A leucine on a strand of the target, a proteasome protein from Methanomicrobiales, lay at the heart of the binding site, flanked by a methionine-bearing helix and a proline-containing loop. A 90-residue minibinder was modelled with two helices against this surface. All structures and effects on binding were predicted by computation, and none was measured.

Target sequence: MNIRAITRGTLSTLLEMAKSQHPLEFVALLDGDDGVLSEITLLPGTRLSERSASLFVDMIPLGMSFSGSAHSHPNGVVRPSDADIGFFPRFGDCHLIIGYPYGSNDWQAFSRTGLPRSLEVIE

Starting binder sequence: QLAEIIKAFRRVAKSGEEFERLEEEQARAGGNPSPELQKRLKESREEYEEFKFKFQELLKQRRLEEAESSSSKKKKKKKKKKKKSGANAQ

Predicted complex (target, then binder):
């Protein structure tokens, strides 16, 4: 596990994406270089569900992998559900949950097992 | 610029919802969906992927612009630091 940071630009974009979809969820996958999350890849659909996950698996290019994910909670609870935790190992080691009202501090990072972890925001 | 990215994202989100809906329809049809459903699925997937590509290009452009701006700012800092060091050395 060597994911250490997310760029402020990436984080700001995720927050604005969540605002634009509220009250619907959105899901994105994250990647980057040198342990820094800086790339966003979208899934079909706007909700984390077994159907959207199945569609995503069918659409992943062969050999592609990700460092983590981000998804929004319109209810504002910045903690993973059991379903979220089951989802995380498929898509990497660092997972952001972004909660309503999607301000600059309305997010937390979690490990692939759903435990809070650190993640630095860098410029 | 971020507004354009968010507009593009909304198109991806809307087309993705339609694609997911059609995939659900295919699942209900079992292993033998109609030719019309197959055509709608293909078209919907292509639209989703086109919007996704355009969205990702906008994100890439923003990342490159941020890197270019950051590099320019670092160059300015280097120049200022060299000027101060040179002035102090003389």
């Amino acid at each position: 596990m060597n994911i250490r940071a997310i760029t402020r630009g990436t984080l700001s974009t995720l927050l604005e994406m969540a605002k634009s979809q509220h009250p619907l969820e959105f899901v994105a996958l994250l990647d980057g270089d040198d342990g820094v999350l800086s790339e966003i890849t979208l899934l079909p659909g706007t909700r984390l569900s077994e159907r959207s996950a199945s569609l995503f698996v069918d659409m992943i290019p062969l050999g592609m992998s990700f460092s983590g994910s981000a998804h929004s909670h319109p209810n504002g609870v910045v903690r993973p559900s059991d379903a979220d935790i089951g989802f995380f190992p498929r898509f990497g080691d660092c997972h952001l949950i972004i909660g309503y009202p999607y301000g600059s501090n309305d997010w937390q990072a979690f490990s692939r097992t759903g435990l809070p972890r650190s993640l630095e925001v860098i410029e | 610029q971020l507004a354009e990215i968010i507009k593009a994202f909304r198109r991806v989100a809307k087309s993705g919802e339609e694609f997911e809906r059609l995939e659900e329809e295919q699942a209900r049809a079992g292993g033998n969906p109609s030719p019309e459903l197959q055509k709608r699925l293909k078209e919907s997937r292509e639209e989703y992927e086109e919007f996704k590509f355009k969205f990702q290009e906008l994100l890439k452009q923003r990342r490159l612009e941020e890197a270019e701006s950051s590099s320019s700012k670092k160059k300015k800092k280097k120049k200022k630091k060299k000027k101060k060091s040179g002035a102090n050395a003389q």

In the starting model, the binder's first helix placed Leu2, Ile6 and Phe9 along the target helix carrying Thr13, Glu16, Met17 and Gln21, with Phe9 also reaching target Phe26 and Leu42. From the second helix, Phe55 lay against target Met17 and Leu42, and Tyr48 against target Pro44 and Met59. Each trial made substitutions in the binder and was compared with the reference, meaning the best design up to that point.

Trial 1 tested Tyr48Thr and left predicted affinity essentially unchanged. The tyrosine had hydrogen-bonded to the backbone of target Leu42 and Leu43 and packed against Pro44 and Met59, whereas the short threonine made no lasting contact. Binder Glu17 also lost target Thr46, and binder Phe19 lost target Met59. The contacts did not explain why these losses were tolerated, and the starting design remained the reference.

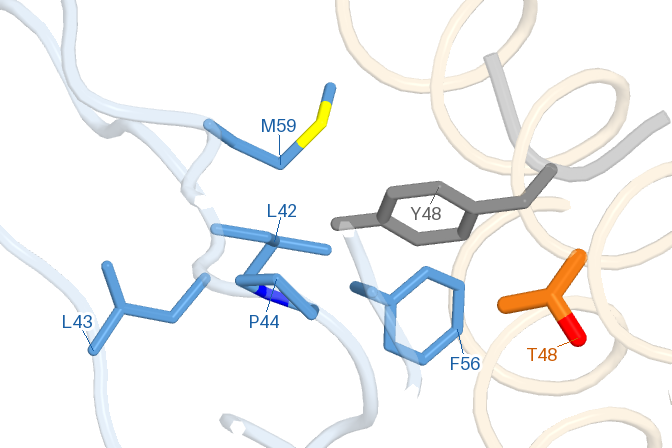
Tyr48Thr beside target Leu42, Leu43, Pro44 and Met59, with the old side chain in gray, the new one in orange and target residues in blue. These views use one predicted model apiece and draw its polar contacts as dashes; a bond that most other predictions lack is treated as absent in the text.

In trial 2, Arg10Thr gave a modelled interaction of about the same strength. The arginine had only grazed target Ser20 and Gln21, and the threonine held no contact. The pose shifted, adding a salt bridge from binder Glu20 to target Arg47 and a hydrogen bond from binder Tyr48 to the target Gly45 backbone, while binder Val12, Glu17 and Phe19 lost packing. Gains and losses may have cancelled, and the substitution was not kept.

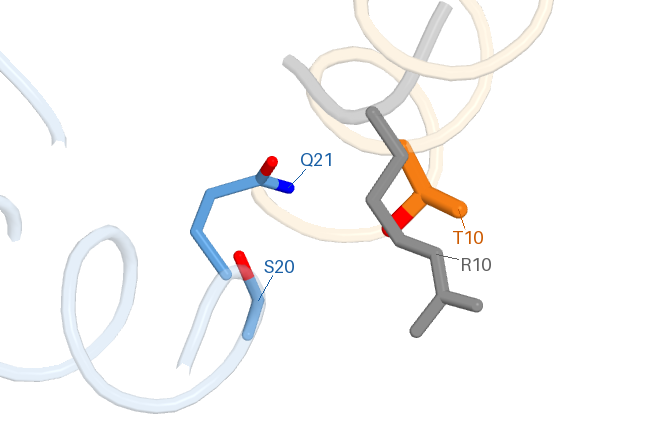
Arg10Thr near target Ser20 and Gln21.

With Tyr48Lys/Phe55Lys in trial 3, predicted affinity decreased sharply, and the binder could not be placed reliably. Two aromatic rings that had covered target Met17, Leu42, Pro44 and Met59 were replaced by charged chains, which are costly to bury against nonpolar groups. The earlier tolerance of threonine at position 48 cast suspicion on the loss of Phe55, although a lysine at 48 could have been harmful too. The pair was discarded.

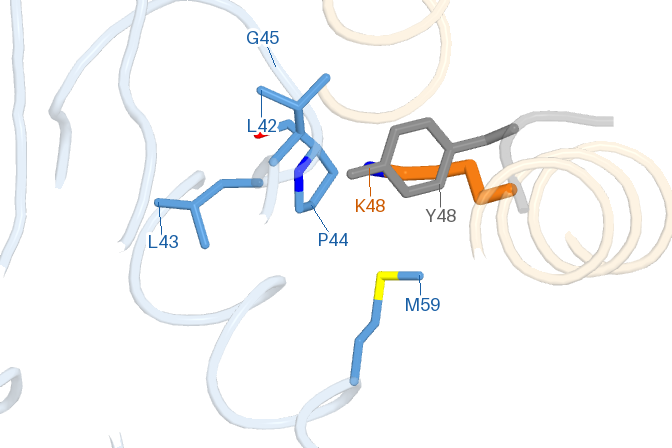
Tyr48Lys, with the variant laid onto the earlier pose, beside target Leu42, Leu43, Pro44 and Met59.

Gln56Arg, in trial 4, made the modelled interaction weaker and was rejected. The glutamine had lightly touched target Ile40, Thr41 and Leu42, but the arginine found no stable partner. Binder Glu17 and Phe19 again lost target Thr46 and Met59, respectively, though the same losses had been harmless in trial 1. A long, charged side chain may simply have fitted poorly beside this uncharged stretch of strand.

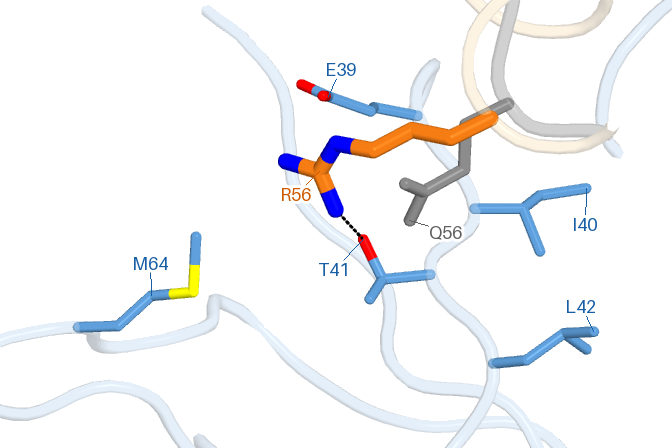
Gln56Arg beside target Glu39, Ile40, Thr41 and Leu42.

Trial 5 combined Ile6Glu/Ala27Gly, and the modelled interaction became much weaker, with no dependable pose. Binder Ile6 had packed against target Glu16 and Met17, while Ala27 had scarcely reached target Arg51. Glutamate would remove nonpolar packing and bring a like charge close to target Glu16, and glycine tends to destabilize helices. Either could have contributed, and neither was retained.

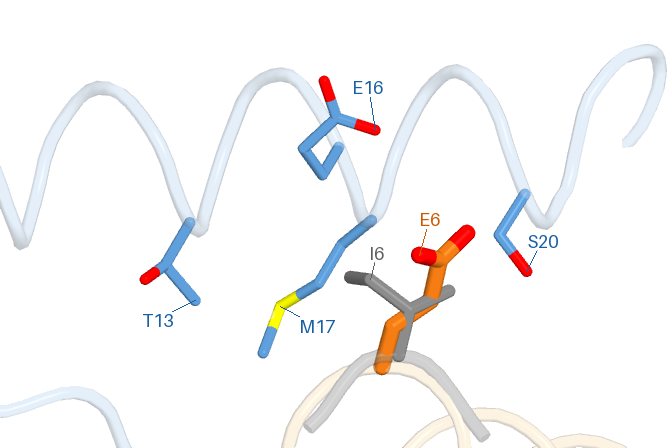
Ile6Glu facing target Thr13, Glu16, Met17 and Ser20.

Predicted affinity increased with Glu23Ser in trial 6. Both the glutamate and the serine packed against target Leu55, so the contacts offered no direct explanation. One possibility was that a small, neutral residue sat more comfortably beside the leucine than a carboxylate that needed to stay hydrated. This variant became the reference.

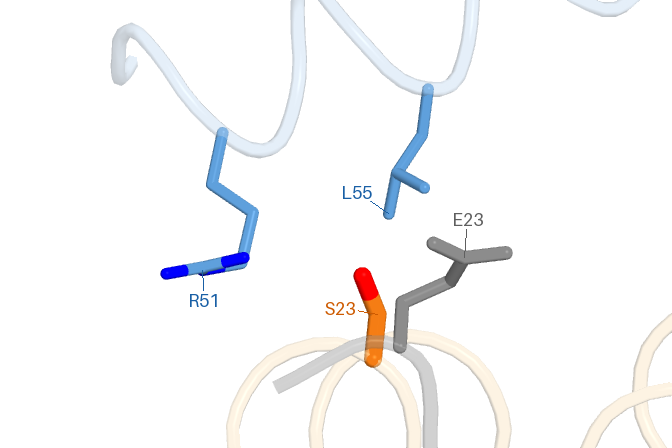
Glu23Ser near target Arg51 and Leu55.

Trial 7 introduced Phe9Tyr/Tyr48Phe, which made the modelled interaction stronger. Binder Tyr9 preserved the packing on target Met17, Gln21, Phe26 and Leu42. Binder Phe48 gave up the tyrosine's hydrogen bond to the target Leu42 backbone but packed on Leu43 as well as Pro44 and Met59. Binder Phe19, Glu20 and Ser23 gained target Phe56, while contacts from the first helix to target Leu55 and Arg51 were reduced. Moving a hydroxyl from one ring to the other may have matched each better to its surroundings, but the effects could not be separated. Both substitutions entered the reference.

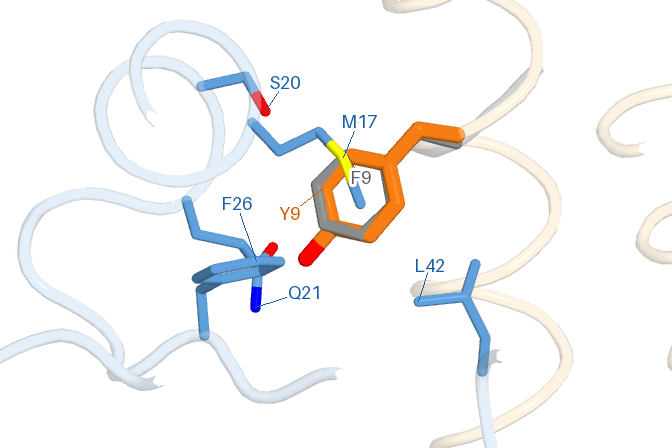
Phe9Tyr among target Met17, Ser20, Gln21, Phe26 and Leu42.

Phe48Trp/Phe55Met followed in trial 8 and caused a large decrease in predicted affinity, leaving the binder's placement uncertain. Binder Phe48 had rested on target Leu43, Pro44 and Met59, and Phe55 on target Met17, Ile40 and Leu42. Both replacements were hydrophobic, which suggested that shape mattered as well: tryptophan may have been too bulky, or methionine a poor stand-in for a rigid ring. The reference was unchanged.

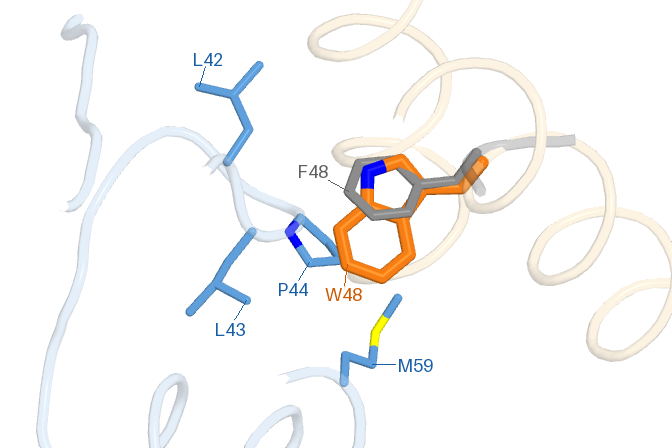
Phe48Trp, with the variant superimposed on the earlier pose, beside target Leu42, Leu43, Pro44 and Met59.

In trial 9, Ala13Met weakened the modelled interaction substantially. The alanine had only brushed target Gln21, whereas the methionine packed against Gln21 and Thr46. However, binder Phe19 lost target Pro44, binder Ser23 lost target Phe56, and a salt bridge between binder Arg45 and target Asp58 disappeared. The larger side chain probably acted as a wedge, gaining local contact at the expense of the wider fit. Alanine was retained.

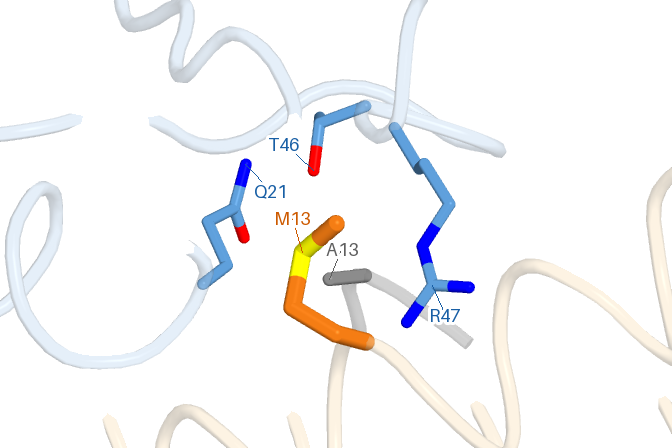
Ala13Met near target Gln21, Thr46 and Arg47.

Gln90Asn had no appreciable effect on predicted affinity in trial 10. Neither amide made steady contact with the target from this position at the binder's C terminus, and the substitution was not adopted.

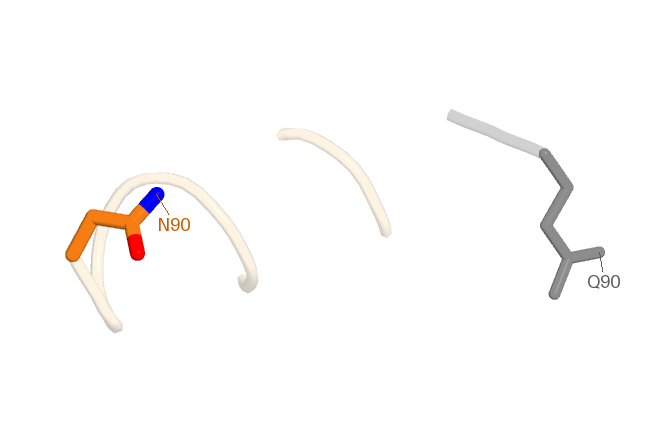
Gln90Asn, with the old binder laid onto the new pose and no target residue close enough to draw.

Trial 11 tested Leu2Pro, and predicted affinity decreased steeply. The leucine had packed against target Thr13 and Glu16, and the proline maintained neither contact. Proline is often tolerated in the first turn of a helix, so the missing side-chain packing was a plausible cause, though an altered backbone could not be excluded. Leucine stayed in the reference.

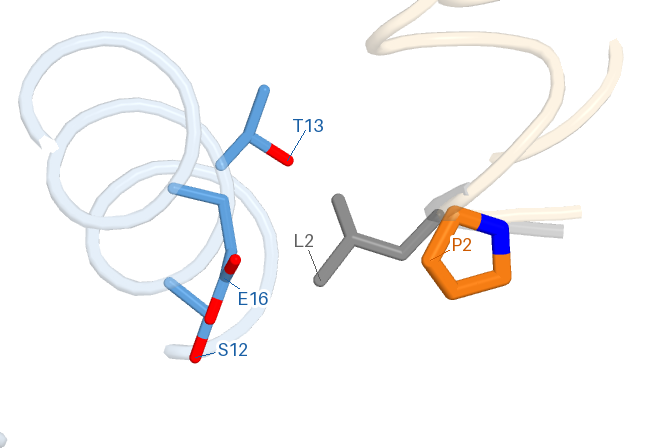
Leu2Pro beside target Ser12, Thr13 and Glu16.

With Glu17Asn in trial 12, the modelled interaction was about as strong as before. The glutamate had made only glancing contact with target Gln21, Leu24 and Thr46, while the asparagine hydrogen-bonded to the Thr46 backbone. Binder Arg10 lost a hydrogen bond to target Gln21, and binder Phe19 and Glu20 traded target Phe56 for Leu55, with Glu20 also reaching Arg51. The exchanges appeared to balance, and the variant was set aside.

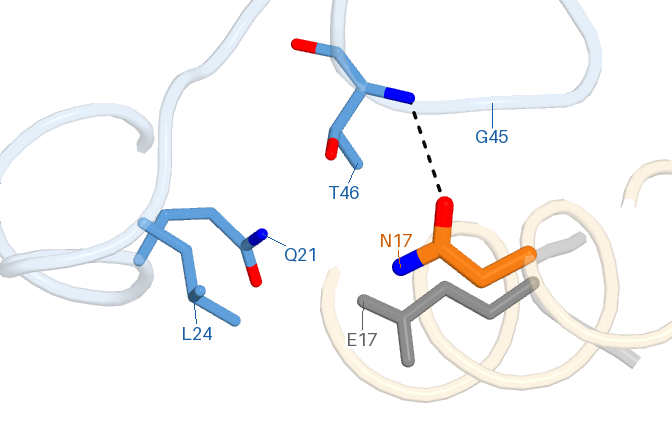
Glu17Asn near target Gln21, Leu24, Gly45 and Thr46.

Ile6His/Ser23Thr, in trial 13, made the modelled interaction far weaker and yielded no trustworthy pose. Histidine put a polar ring where binder Ile6 had packed on target Glu16 and Met17, and threonine added a branch where binder Ser23 had met target Phe56. Together with trial 5, this suggested a need for nonpolar packing at position 6, but neither trial changed that position alone. Both substitutions were dropped.

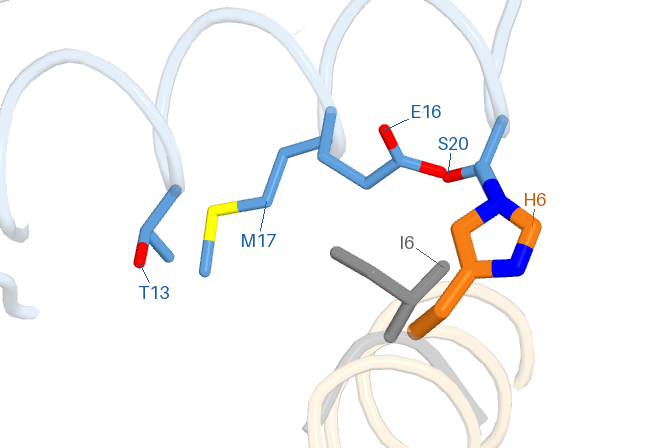
Ile6His facing target Thr13, Glu16, Met17 and Ser20.

Trial 14 made the substitution Glu20Val, and predicted affinity increased. The glutamate had lain against target Gly45 and Phe56, whereas the valine packed on Pro44. Binder Glu17 now hydrogen-bonded to both the backbone and side chain of target Thr46, and binder Phe19 moved from target Phe56 to Leu55. Binder Ser23 also left target Phe56, and the salt bridge from binder Arg45 to target Asp58 was lost. A compact nonpolar residue probably suited the proline and let the helix settle against the loop. The variant became the reference.

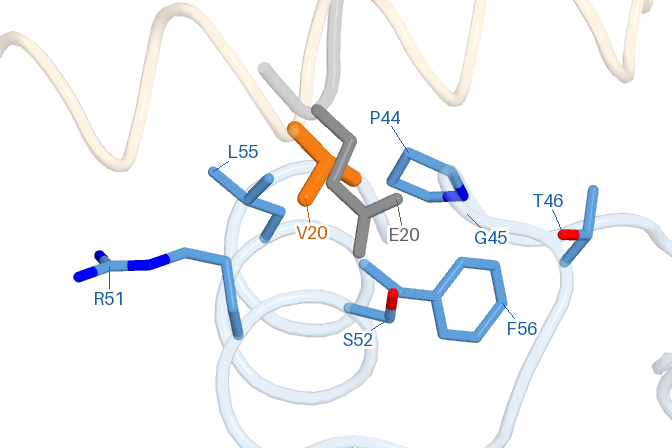
Glu20Val among target Pro44, Gly45, Thr46, Leu55 and Phe56.

Repeating Gln90Asn on this reference in trial 15 left predicted affinity level. The terminal residue again had no lasting partner. Binder Leu59 lost its packing on target Ile40 without evident cost, and glutamine was kept.

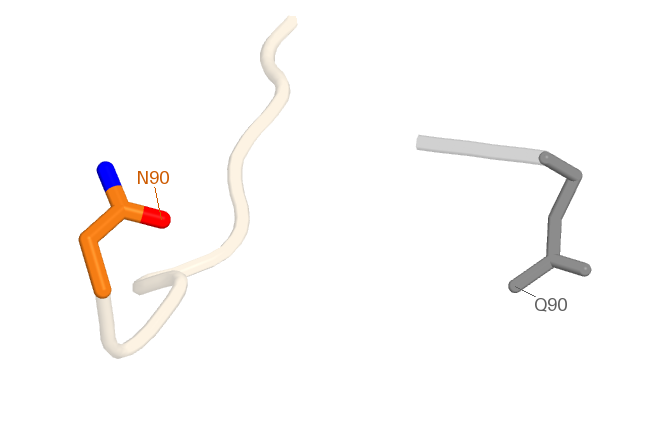
Gln90Asn, with the old binder superimposed on the new pose and no target residue within drawing range.

In trial 16, Arg45Lys/Phe55Leu produced a large decrease in predicted affinity. Binder Lys45 only skimmed target Met59, on which the arginine had packed. Binder Leu55 kept target Leu42 but no longer reached Met17 or Ile40. Binder Leu2 lost target Thr13, and the hydrogen bonds from binder Arg10 to target Gln21 and from binder Gln56 to the target Ile40 backbone were broken. A new salt bridge between binder Arg63 and target Glu39 did not compensate. Leucine seemed too small to span the patch, although the lysine may have shared responsibility. The pair was rejected.

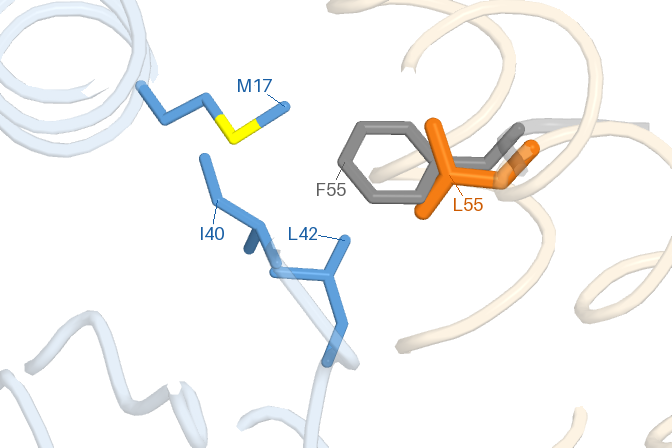
Phe55Leu against target Met17, Ile40 and Leu42.

Trial 17 paired Tyr9Ile/Glu24Gln, and the modelled interaction became much weaker, with no reliable placement of the binder. Binder Tyr9 had bridged target Met17, Gln21, Phe26 and Leu42, a spread that the shorter isoleucine was unlikely to cover. Glutamine also removed the negative charge of binder Glu24, which had packed against target Arg51. The two effects were not resolved, and neither substitution was kept.

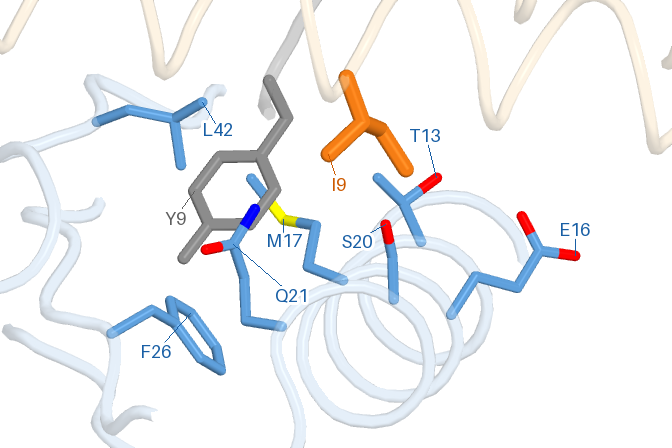
Tyr9Ile among target Met17, Gln21, Phe26 and Leu42.

The best design overall was that of trial 14, which carried Phe9Tyr/Glu20Val/Glu23Ser/Tyr48Phe. Its predicted affinity was far higher than that of the starting binder, and its interface was modelled with confidence.

Final binder sequence: QLAEIIKAYRRVAKSGEEFVRLSEEQARAGGNPSPELQKRLKESREEFEEFKFKFQELLKQRRLEEAESSSSKKKKKKKKKKKKSGANAQ

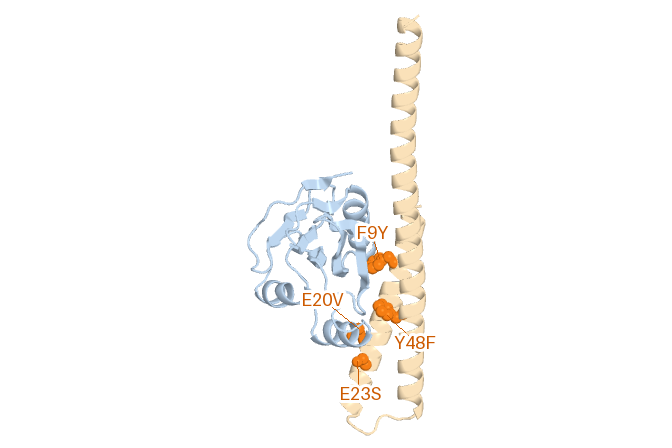
The final complex, with the target in pale blue, the binder in pale orange and side chains that differ from the start as orange spheres.

The predictions favored aromatic residues over the hydrophobic patch around target Met17 and Leu42, with tyrosine or phenylalanine at binder position 9 and phenylalanine at 55, supported by Leu2 and Ile6 along the target helix. Every variant that replaced Ile6 or Phe55, or removed the ring at 9, had much lower predicted affinity, although each carried a second substitution. Toward target Pro44, Leu55 and Met59, the models preferred small, uncharged residues in place of glutamate, namely valine at binder position 20 and serine at 23. Phenylalanine suited position 48 when paired with Tyr9, but a ring there had been dispensable in the starting design.

Hydrogen bonds from binder Arg10, Glu17, Ser23, Lys52, Gln56 and Arg62 bordered this core, though a new polar contact did not by itself ensure higher predicted affinity. The predictions argued against proline at binder position 2, a long side chain such as methionine at 13 and arginine at 56, and more tentatively against charge or lost ring packing over the hydrophobic patch.